The target was a response regulatory domain-containing protein from unclassified Elusimicrobiota.

Target sequence: MPKTILAVDDEESLLRLYERALSDRGYMITLANGTTRARALMGANSYDLLITDLMLGDGSGTELIELAAAGNGKTKCILITGSVKHCEMPLFAEKYGLKGFFEKPFSIEALQGLVKEILQEPA

Starting nanobody, numbered sequentially along the chain: QVQLQESGGGLVQPGGSLRLSCAASGLTASNYSMSWYRQAPGKERELVATTYTDTGKDQYADSVKGRFTISRDNAKNTVSLQMNSLKPEDTAVYYCNLMTGTLYLHRVYWGQGTQVTVSS

Backbone model:
Amino acid sequence: MPKTILAVDDEESLLRLYERALSDRGYMITLANGTTRARALMGANSYDLLITDLMLGDGSGTELIELAAAGNGKTKCILITGSVKHCEMPLFAEKYGLKGFFEKPFSIEALQGLVKEILQEPA
Amino acid sequence: QVQLQESGGGLVQPGGSLRLSCAASGLTASNYSMSWYRQAPGKERELVATTYTDTGKDQYADSVKGRFTISRDNAKNTVSLQMNSLKPEDTAVYYCNLMTGTLYLHRVYWGQGTQVTVSS
Repeated sequence: MPKTILAVDDEESLLRLYERALSDRGYMITLANGTTRARALMGANSYDLLITDLMLGDGSGTELIELAAAGNGKTKCILITGSVKHCEMPLFAEKYGLKGFFEKPFSIEALQGLVKEILQEPA
Repeated sequence: QVQLQESGGGLVQPGGSLRLSCAASGLTASNYSMSWYRQAPGKERELVATTYTDTGKDQYADSVKGRFTISRDNAKNTVSLQMNSLKPEDTAVYYCNLMTGTLYLHRVYWGQGTQVTVSS
């Protein structure tokens, strides 16, 4: 079965880029433009991967990461950010159970590679 | 897969010393940072010291400056923390951390921790 991805960002052009880039790789991708929509989707569905920006217009991506962790605990998360300092990244990763961060600006090829790596990792 | 193993923790009297060590296995990157963090009961985890594979200056938390020294052996991918003049406030689980990455991707790895207890 194809892996399911929820991608959350308040920039519509980036959401369309996620959809194209990840659908080309055979993933089933769902898009949300903020925390309100993302929470509704997560309440109705399970996802293998959550990709979320840290700063969303109506909230924070960390709220969504916490929601994913409170669920079945199997949803993997990628946090995309331009604002977390390198010295803060390990504490952020520990607090939210993240294995790493993806910084803006980024190449689409780097994103595709990370998604493949994370979805192939055991839980 | 990168794995980190801490050692050297224990029970020590105030004013004493300990040396922690952390060995990284499975590491293929040539540029990374290694750090020590600590977490006391009921507190958030905090940075103690950081060293880098490049020529950057080592960094220390203000509370440990002058008492703790971080050092690395790049050939063995090992970092050590020499802790002198230990105080009861230094009691915590000490965690080794490794961060590697490119401009776009930062991977974060944690050890399982080693207990340091400073008590009379």

All structures, and all judgments of whether a substitution helped, harmed or preserved binding, were computed rather than measured.

## Variant 1: H106F

H106F, in the binder's CDR3 loop, was predicted to reduce binding. The histidine had hydrogen-bonded to target H86 and E103, rested against M89 and paired its backbone with target F101. The phenylalanine variant could not be placed reliably on the target. Its ring lacks polar groups, which suggests that this site needed hydrogen bonding as well as aromatic surface.

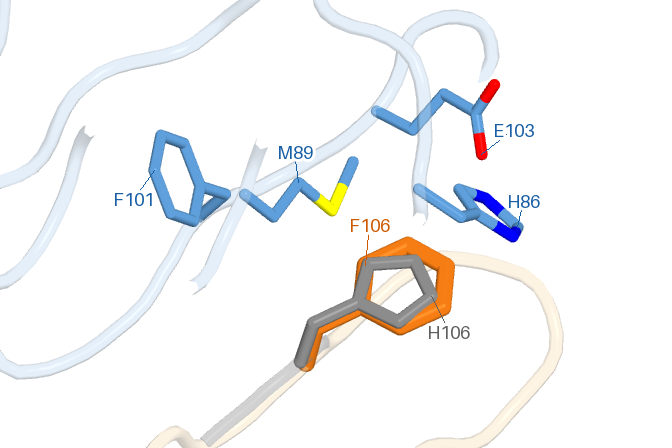
H106F, with the old side chain in gray, the new one in orange, and target H86, M89, F101 and E103 in blue. These views use one predicted model apiece and draw its polar contacts as dashes; only those that persist from model to model count as bonds in the text.

## Variant 2: V108D

Predicted affinity was compromised by V108D, also in CDR3. The valine had lain against target P90, A93 and F101, with a backbone hydrogen bond to K99. No dependable model emerged for aspartate, whose charge would probably be costly to bury in this nonpolar patch.

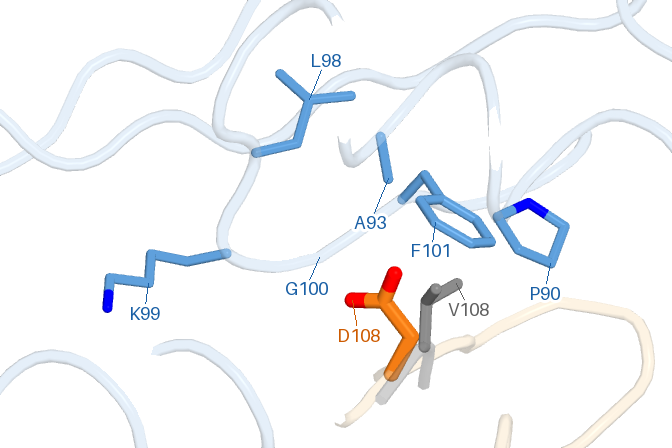
V108D beside target P90, A93, K99 and F101.

## Variant 3: G101R

With G101R in CDR3, computed affinity increased relative to the starting design. The glycine had made no lasting contact, and the arginine only grazed target H86, too little to explain the gain. This variant became the working design.

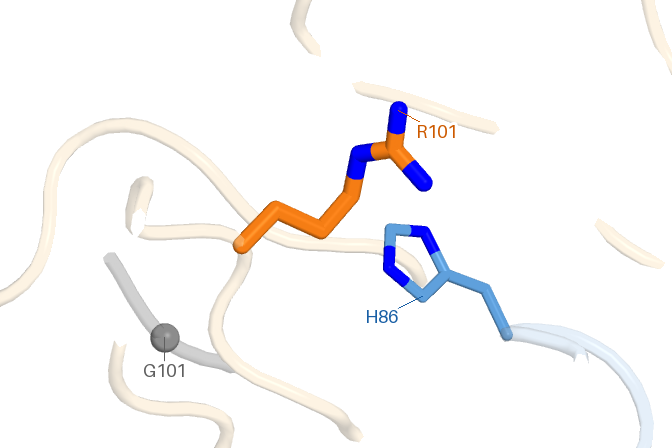
G101R beside target H86.

## Variant 4: L105I, H106W and R107Y

In the variant combining L105I, H106W and R107Y, the modelled interaction was weakened. Isoleucine kept the leucine's contacts with target F102 and L114, and tryptophan reproduced those of the histidine. Tyrosine replaced the arginine's salt bridge to target E117 with a hydrogen bond and leaned on L114.

Elsewhere, binder R101 gained a salt bridge to target E103, and binder Y104 reached target A110. Losing the charge pair with E117 may have outweighed these additions, but no single substitution could be blamed.

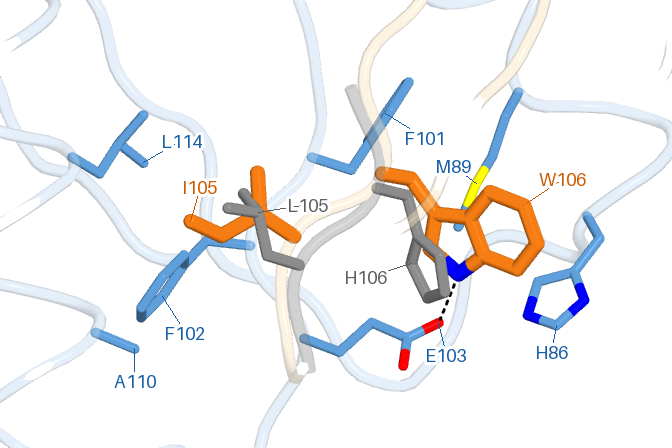
H106W and L105I among target H86, M89, F101, F102, E103 and L114.

## Variant 5: N97S, R101H and V108T

When N97S, R101H and V108T were applied to CDR3, predicted binding went down. Serine made less contact with target P90 than asparagine had, while the new histidine settled against target H86. Threonine still met target P90 and A93 but lost the contact with F101 and the backbone bond to K99. Binder H106 also lost its hydrogen bond to target H86. A hydroxyl in the valine's nonpolar site was one plausible cost, though it was not tested alone.

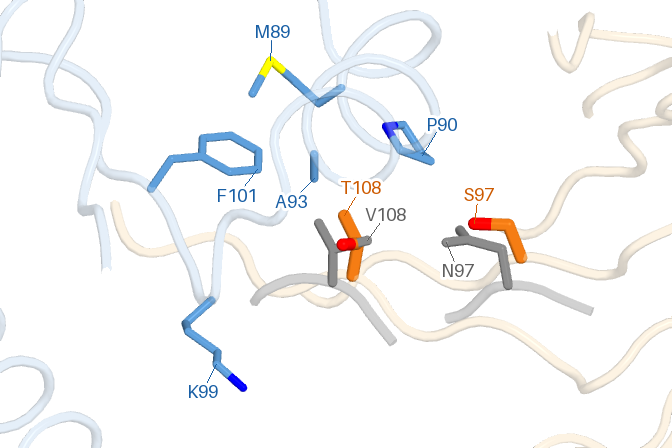
V108T and N97S near target P90, A93, K99 and F101.

## Variant 6: H106Y

H106Y was predicted to do essentially nothing to binding. Tyrosine gave up the hydrogen bond to target H86 but kept the one to E103, along with the backbone pairing and the surrounding packing. Binder R101 gained a salt bridge to target E103. Since phenylalanine had fared worse here, the hydroxyl probably made the larger ring acceptable. The working design retained histidine.

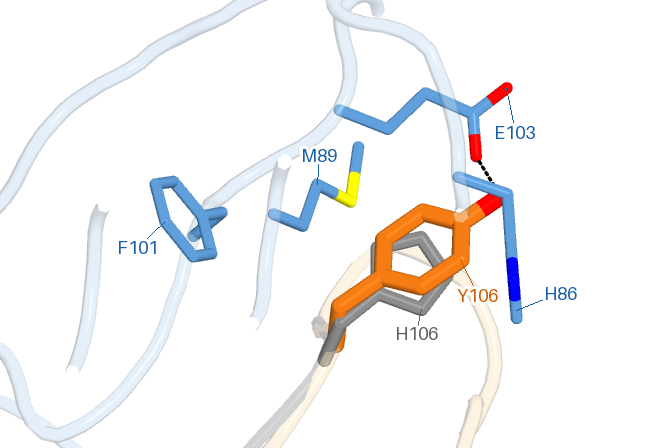
H106Y with target H86, M89, F101 and E103.

## Variant 7: Y104S

Predicted affinity improved with Y104S in CDR3. The tyrosine had spread across target P105, F106 and S107. Of these, serine touched only F106, but it preserved the backbone hydrogen bond to target E103.

Neighboring contacts shifted too. Binder R101 formed a salt bridge with target E103, and binder M99 and H106 moved onto target F101, leaving target M89 and H86 respectively. The smaller side chain may have let the loop seat more favorably. Y104S joined G101R in the working design.

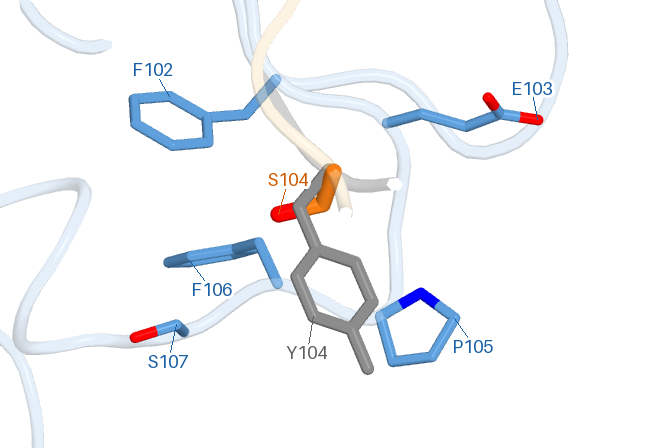
Y104S beside target E103, P105, F106 and S107.

## Variant 8: N97S

With N97S alone, computed affinity roughly matched that of the working design. The shorter side chain scarcely reached target P90, where asparagine had rested, while binder L105 picked up target G100. Close contact from position 97 therefore seemed to contribute little. The substitution was not carried forward.

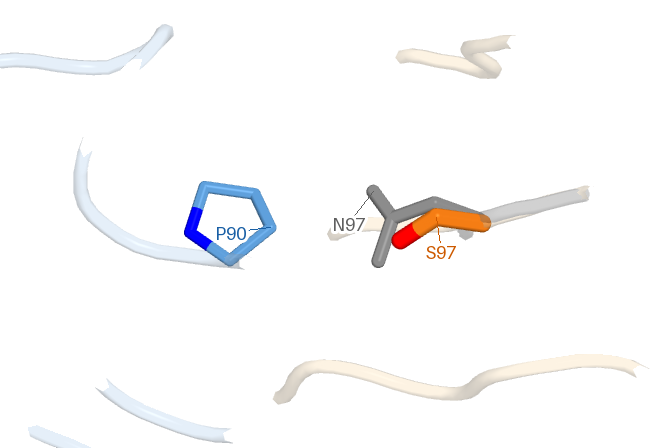
N97S beside target P90.

## Variant 9: R101H

In the R101H variant, the modelled interaction was preserved. Histidine exchanged the salt bridge to target E103 for a glancing contact with H86, and binder M99 and H106 shifted from target F101 to M89. The salt bridge was apparently dispensable, or the rearrangement made up for it. Arginine stayed in the working design.

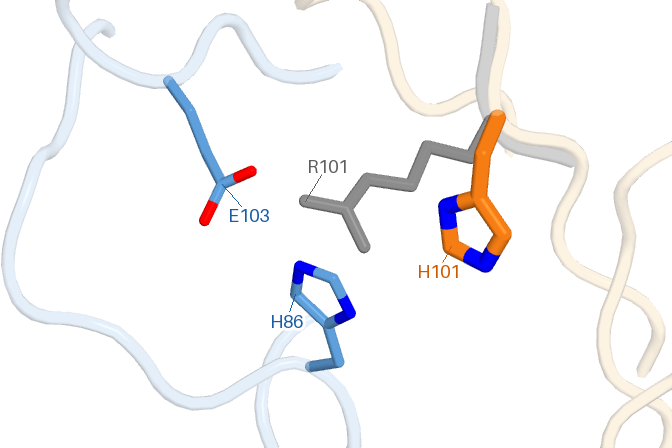
R101H with target H86 and E103.

## Variant 10: Y52T, R107T and V108K

When Y52T in CDR2 was applied with R107T and V108K, predicted binding fell sharply. The tyrosine had only brushed target H86, but the arginine had paired with target E117 and the valine had covered P90 and A93. The new complex could not be modelled with confidence. Removing a salt bridge and bringing a charge to a nonpolar patch could both have contributed.

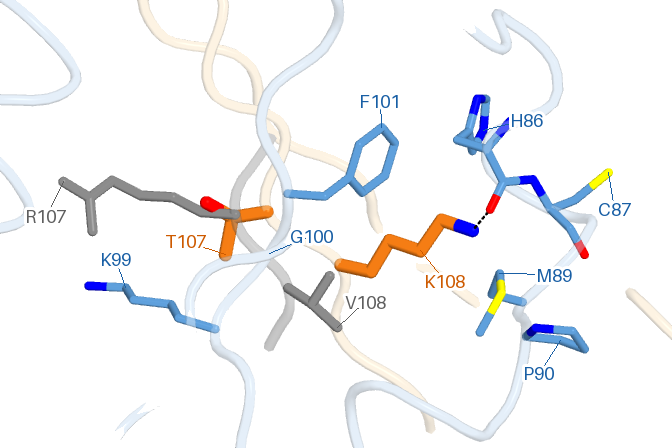
V108K and R107T near target M89, P90, K99, G100 and F101.

## Variant 11: M99F

M99F, in CDR3, was predicted to reduce binding. Phenylalanine kept the methionine's contacts with target H86, P90 and F101 and added V84, while binder N97 lost its hold on target P90. The contacts did not clearly explain the decline, although a rigid ring with no polar group may have suited the site less well than flexible methionine.

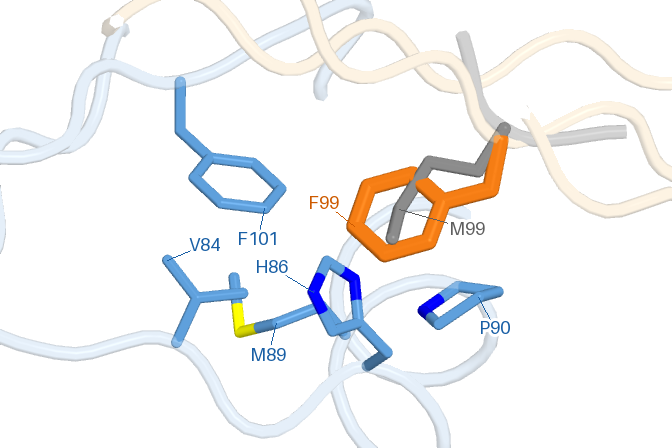
M99F among target V84, H86, P90 and F101.

## Variant 12: R101K, L105F and R107F

Predicted affinity was compromised by the combination of R101K, L105F and R107F. Lysine maintained the salt bridge to target E103. At position 105, phenylalanine extended the leucine's contact with target F102 to K99, G100, F101 and L114. At position 107, it forfeited the salt bridge to target E117 and merely skimmed K99. As in variant 4, losing that bridge accompanied a decline, though its effect was not isolated.

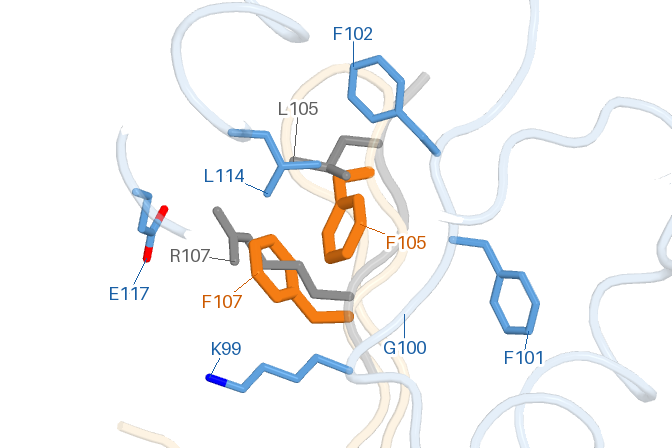
L105F and R107F near target K99, F101, F102, L114 and E117.

## Variant 13: V108M

With V108M on the binder, computed affinity decreased relative to the working design. Methionine retained the contacts with target P90 and A93 and also reached G100 and F101. Nonpolar character was evidently not enough. The site may have favored the compact valine, which has less flexibility to lose on binding.

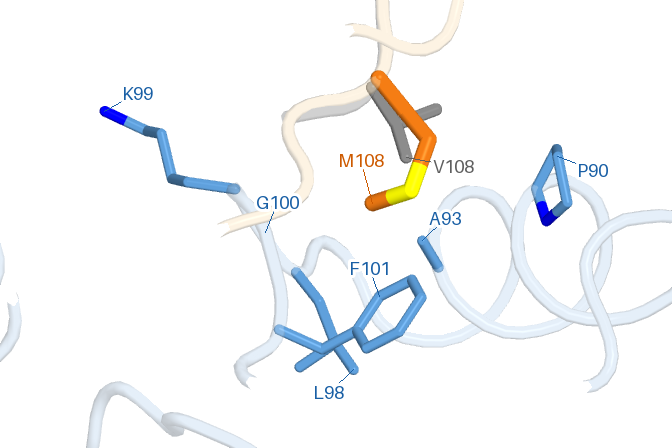
V108M among target P90, A93, G100 and F101.

## Variant 14: S104W

In the S104W variant, the modelled interaction was greatly weakened. Tryptophan kept the contact with target F106 and added F102, S107 and A110, but the backbone hydrogen bond to target E103 disappeared. Both serine and tyrosine had supported that bond. The bulkier indole probably drew the main chain out of position, at a cost the extra packing could not repay.

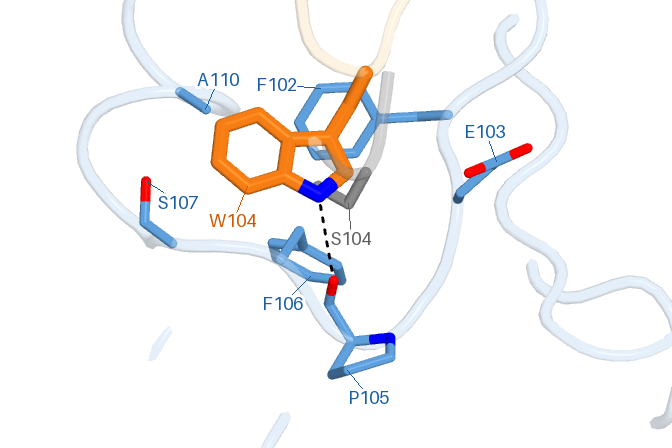
S104W beside target F102, E103, F106, S107 and A110.

## Variant 15: Y52N, M99Y and H106Y

When Y52N, M99Y and H106Y were applied together, predicted binding went up. Asparagine gave up position 52's faint contact with target H86. Binder Y99 hydrogen-bonded to that histidine, kept the methionine's packing against it and target F101, and traded P90 for M89. Binder Y106 preserved the bonds to target F101 and E103 and added contact with H86. Meanwhile, binder Y37 lost a hydrogen bond to the backbone of target C87, and binder R101 lost its salt bridge.

The new hydrogen bond might explain why tyrosine was accommodated at position 99 when phenylalanine was not, but the gain could only be assigned to the group. All three substitutions entered the working design.

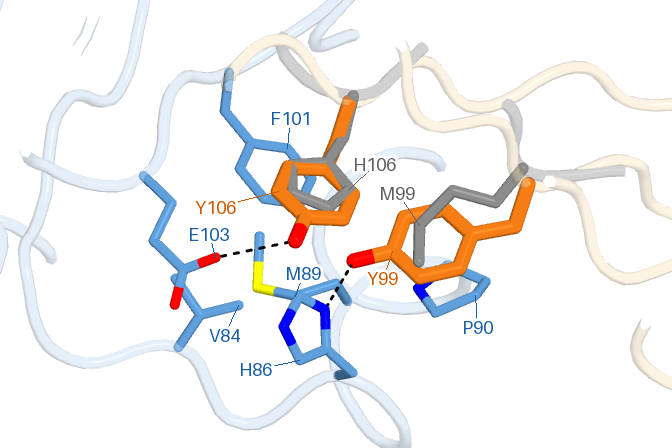
H106Y and M99Y among target H86, M89, P90, F101 and E103.

## Variant 16: L105Q

L105Q was predicted to leave binding about the same. Glutamine lay against target F102 as leucine had, and binder R107 and V108 gained hydrogen bonds to the backbone of target K99. Its methylene groups may have supplied enough nonpolar surface for this contact. The working design kept leucine.

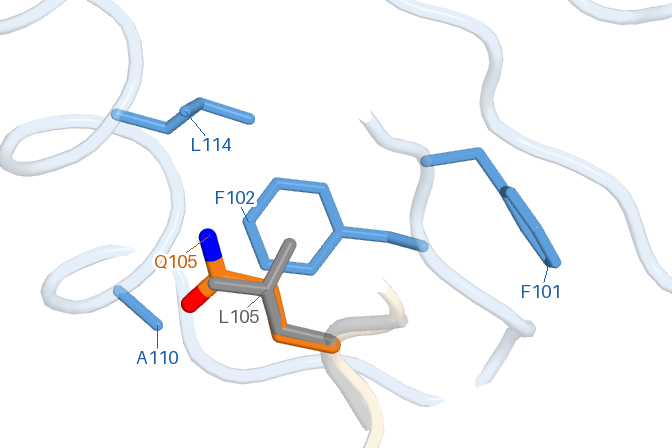
L105Q near target F101, F102, A110 and L114.

## Variant 17: N97Y, S104F and L105I

Predicted affinity was severely compromised by N97Y, S104F and L105I together. Beforehand, the asparagine had lightly touched target P90, the serine had engaged target E103 and F106, and the leucine had rested on F102. No reliable arrangement was found for the variant. Crowding at position 104 would agree with the earlier preference for serine, but the other substitutions could also have been responsible.

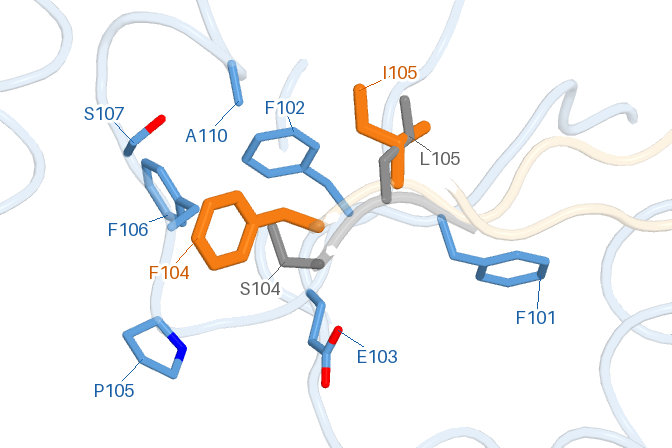
S104F and L105I near target F102, E103, P105 and F106.

## The resulting design

The best design overall was variant 15, which carried Y52N, M99Y, G101R, Y104S and H106Y. Its predicted binding was far better than that of the starting nanobody, and its interface was modelled with moderate confidence.

Final sequence: QVQLQESGGGLVQPGGSLRLSCAASGLTASNYSMSWYRQAPGKERELVATTNTDTGKDQYADSVKGRFTISRDNAKNTVSLQMNSLKPEDTAVYYCNLYTRTLSLYRVYWGQGTQVTVSS

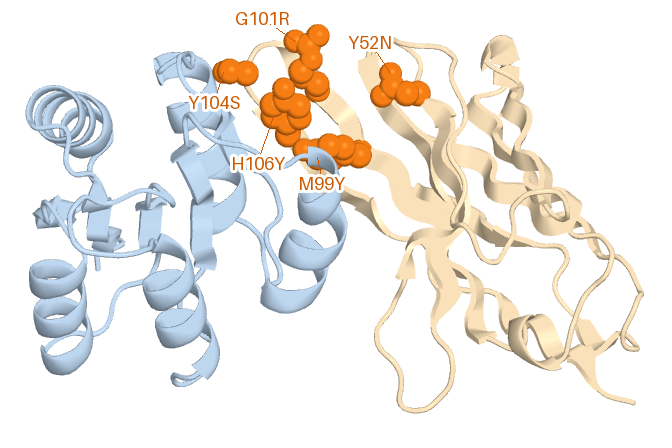
The final complex, with the target in pale blue, the binder in pale orange and the side chains that differ from the start as orange spheres.

## What the predictions favored

The predictions favored a CDR3 paired with the target's F101 to E103 strand through the backbones of binder positions 104 and 106. Beside it, framework residues Y37, R45 and W110 covered the target's helical P90, L91 and E94, with a salt bridge from R45 to E94. These framework positions were never varied.

Among the binder's side chains, position 104 did best with a small serine, and position 106 with a ring able to hydrogen-bond to target E103, either histidine or tyrosine. Tyrosine at 99, bonded to target H86, belonged to the best combination. Compact valine suited position 108, and every variant that removed R107 and its salt bridge to target E117 fared worse, though always with other substitutions present. Arginine was preferred to glycine at 101, while histidine there, serine at 97 and glutamine at 105 were each tolerated.

The predictions argued against phenylalanine at 99 or 106, large aromatics at 104, and charged or longer residues at 108. Wider packing alone was a poor guide for this target, and added bulk was best avoided wherever it cost the backbone pairing.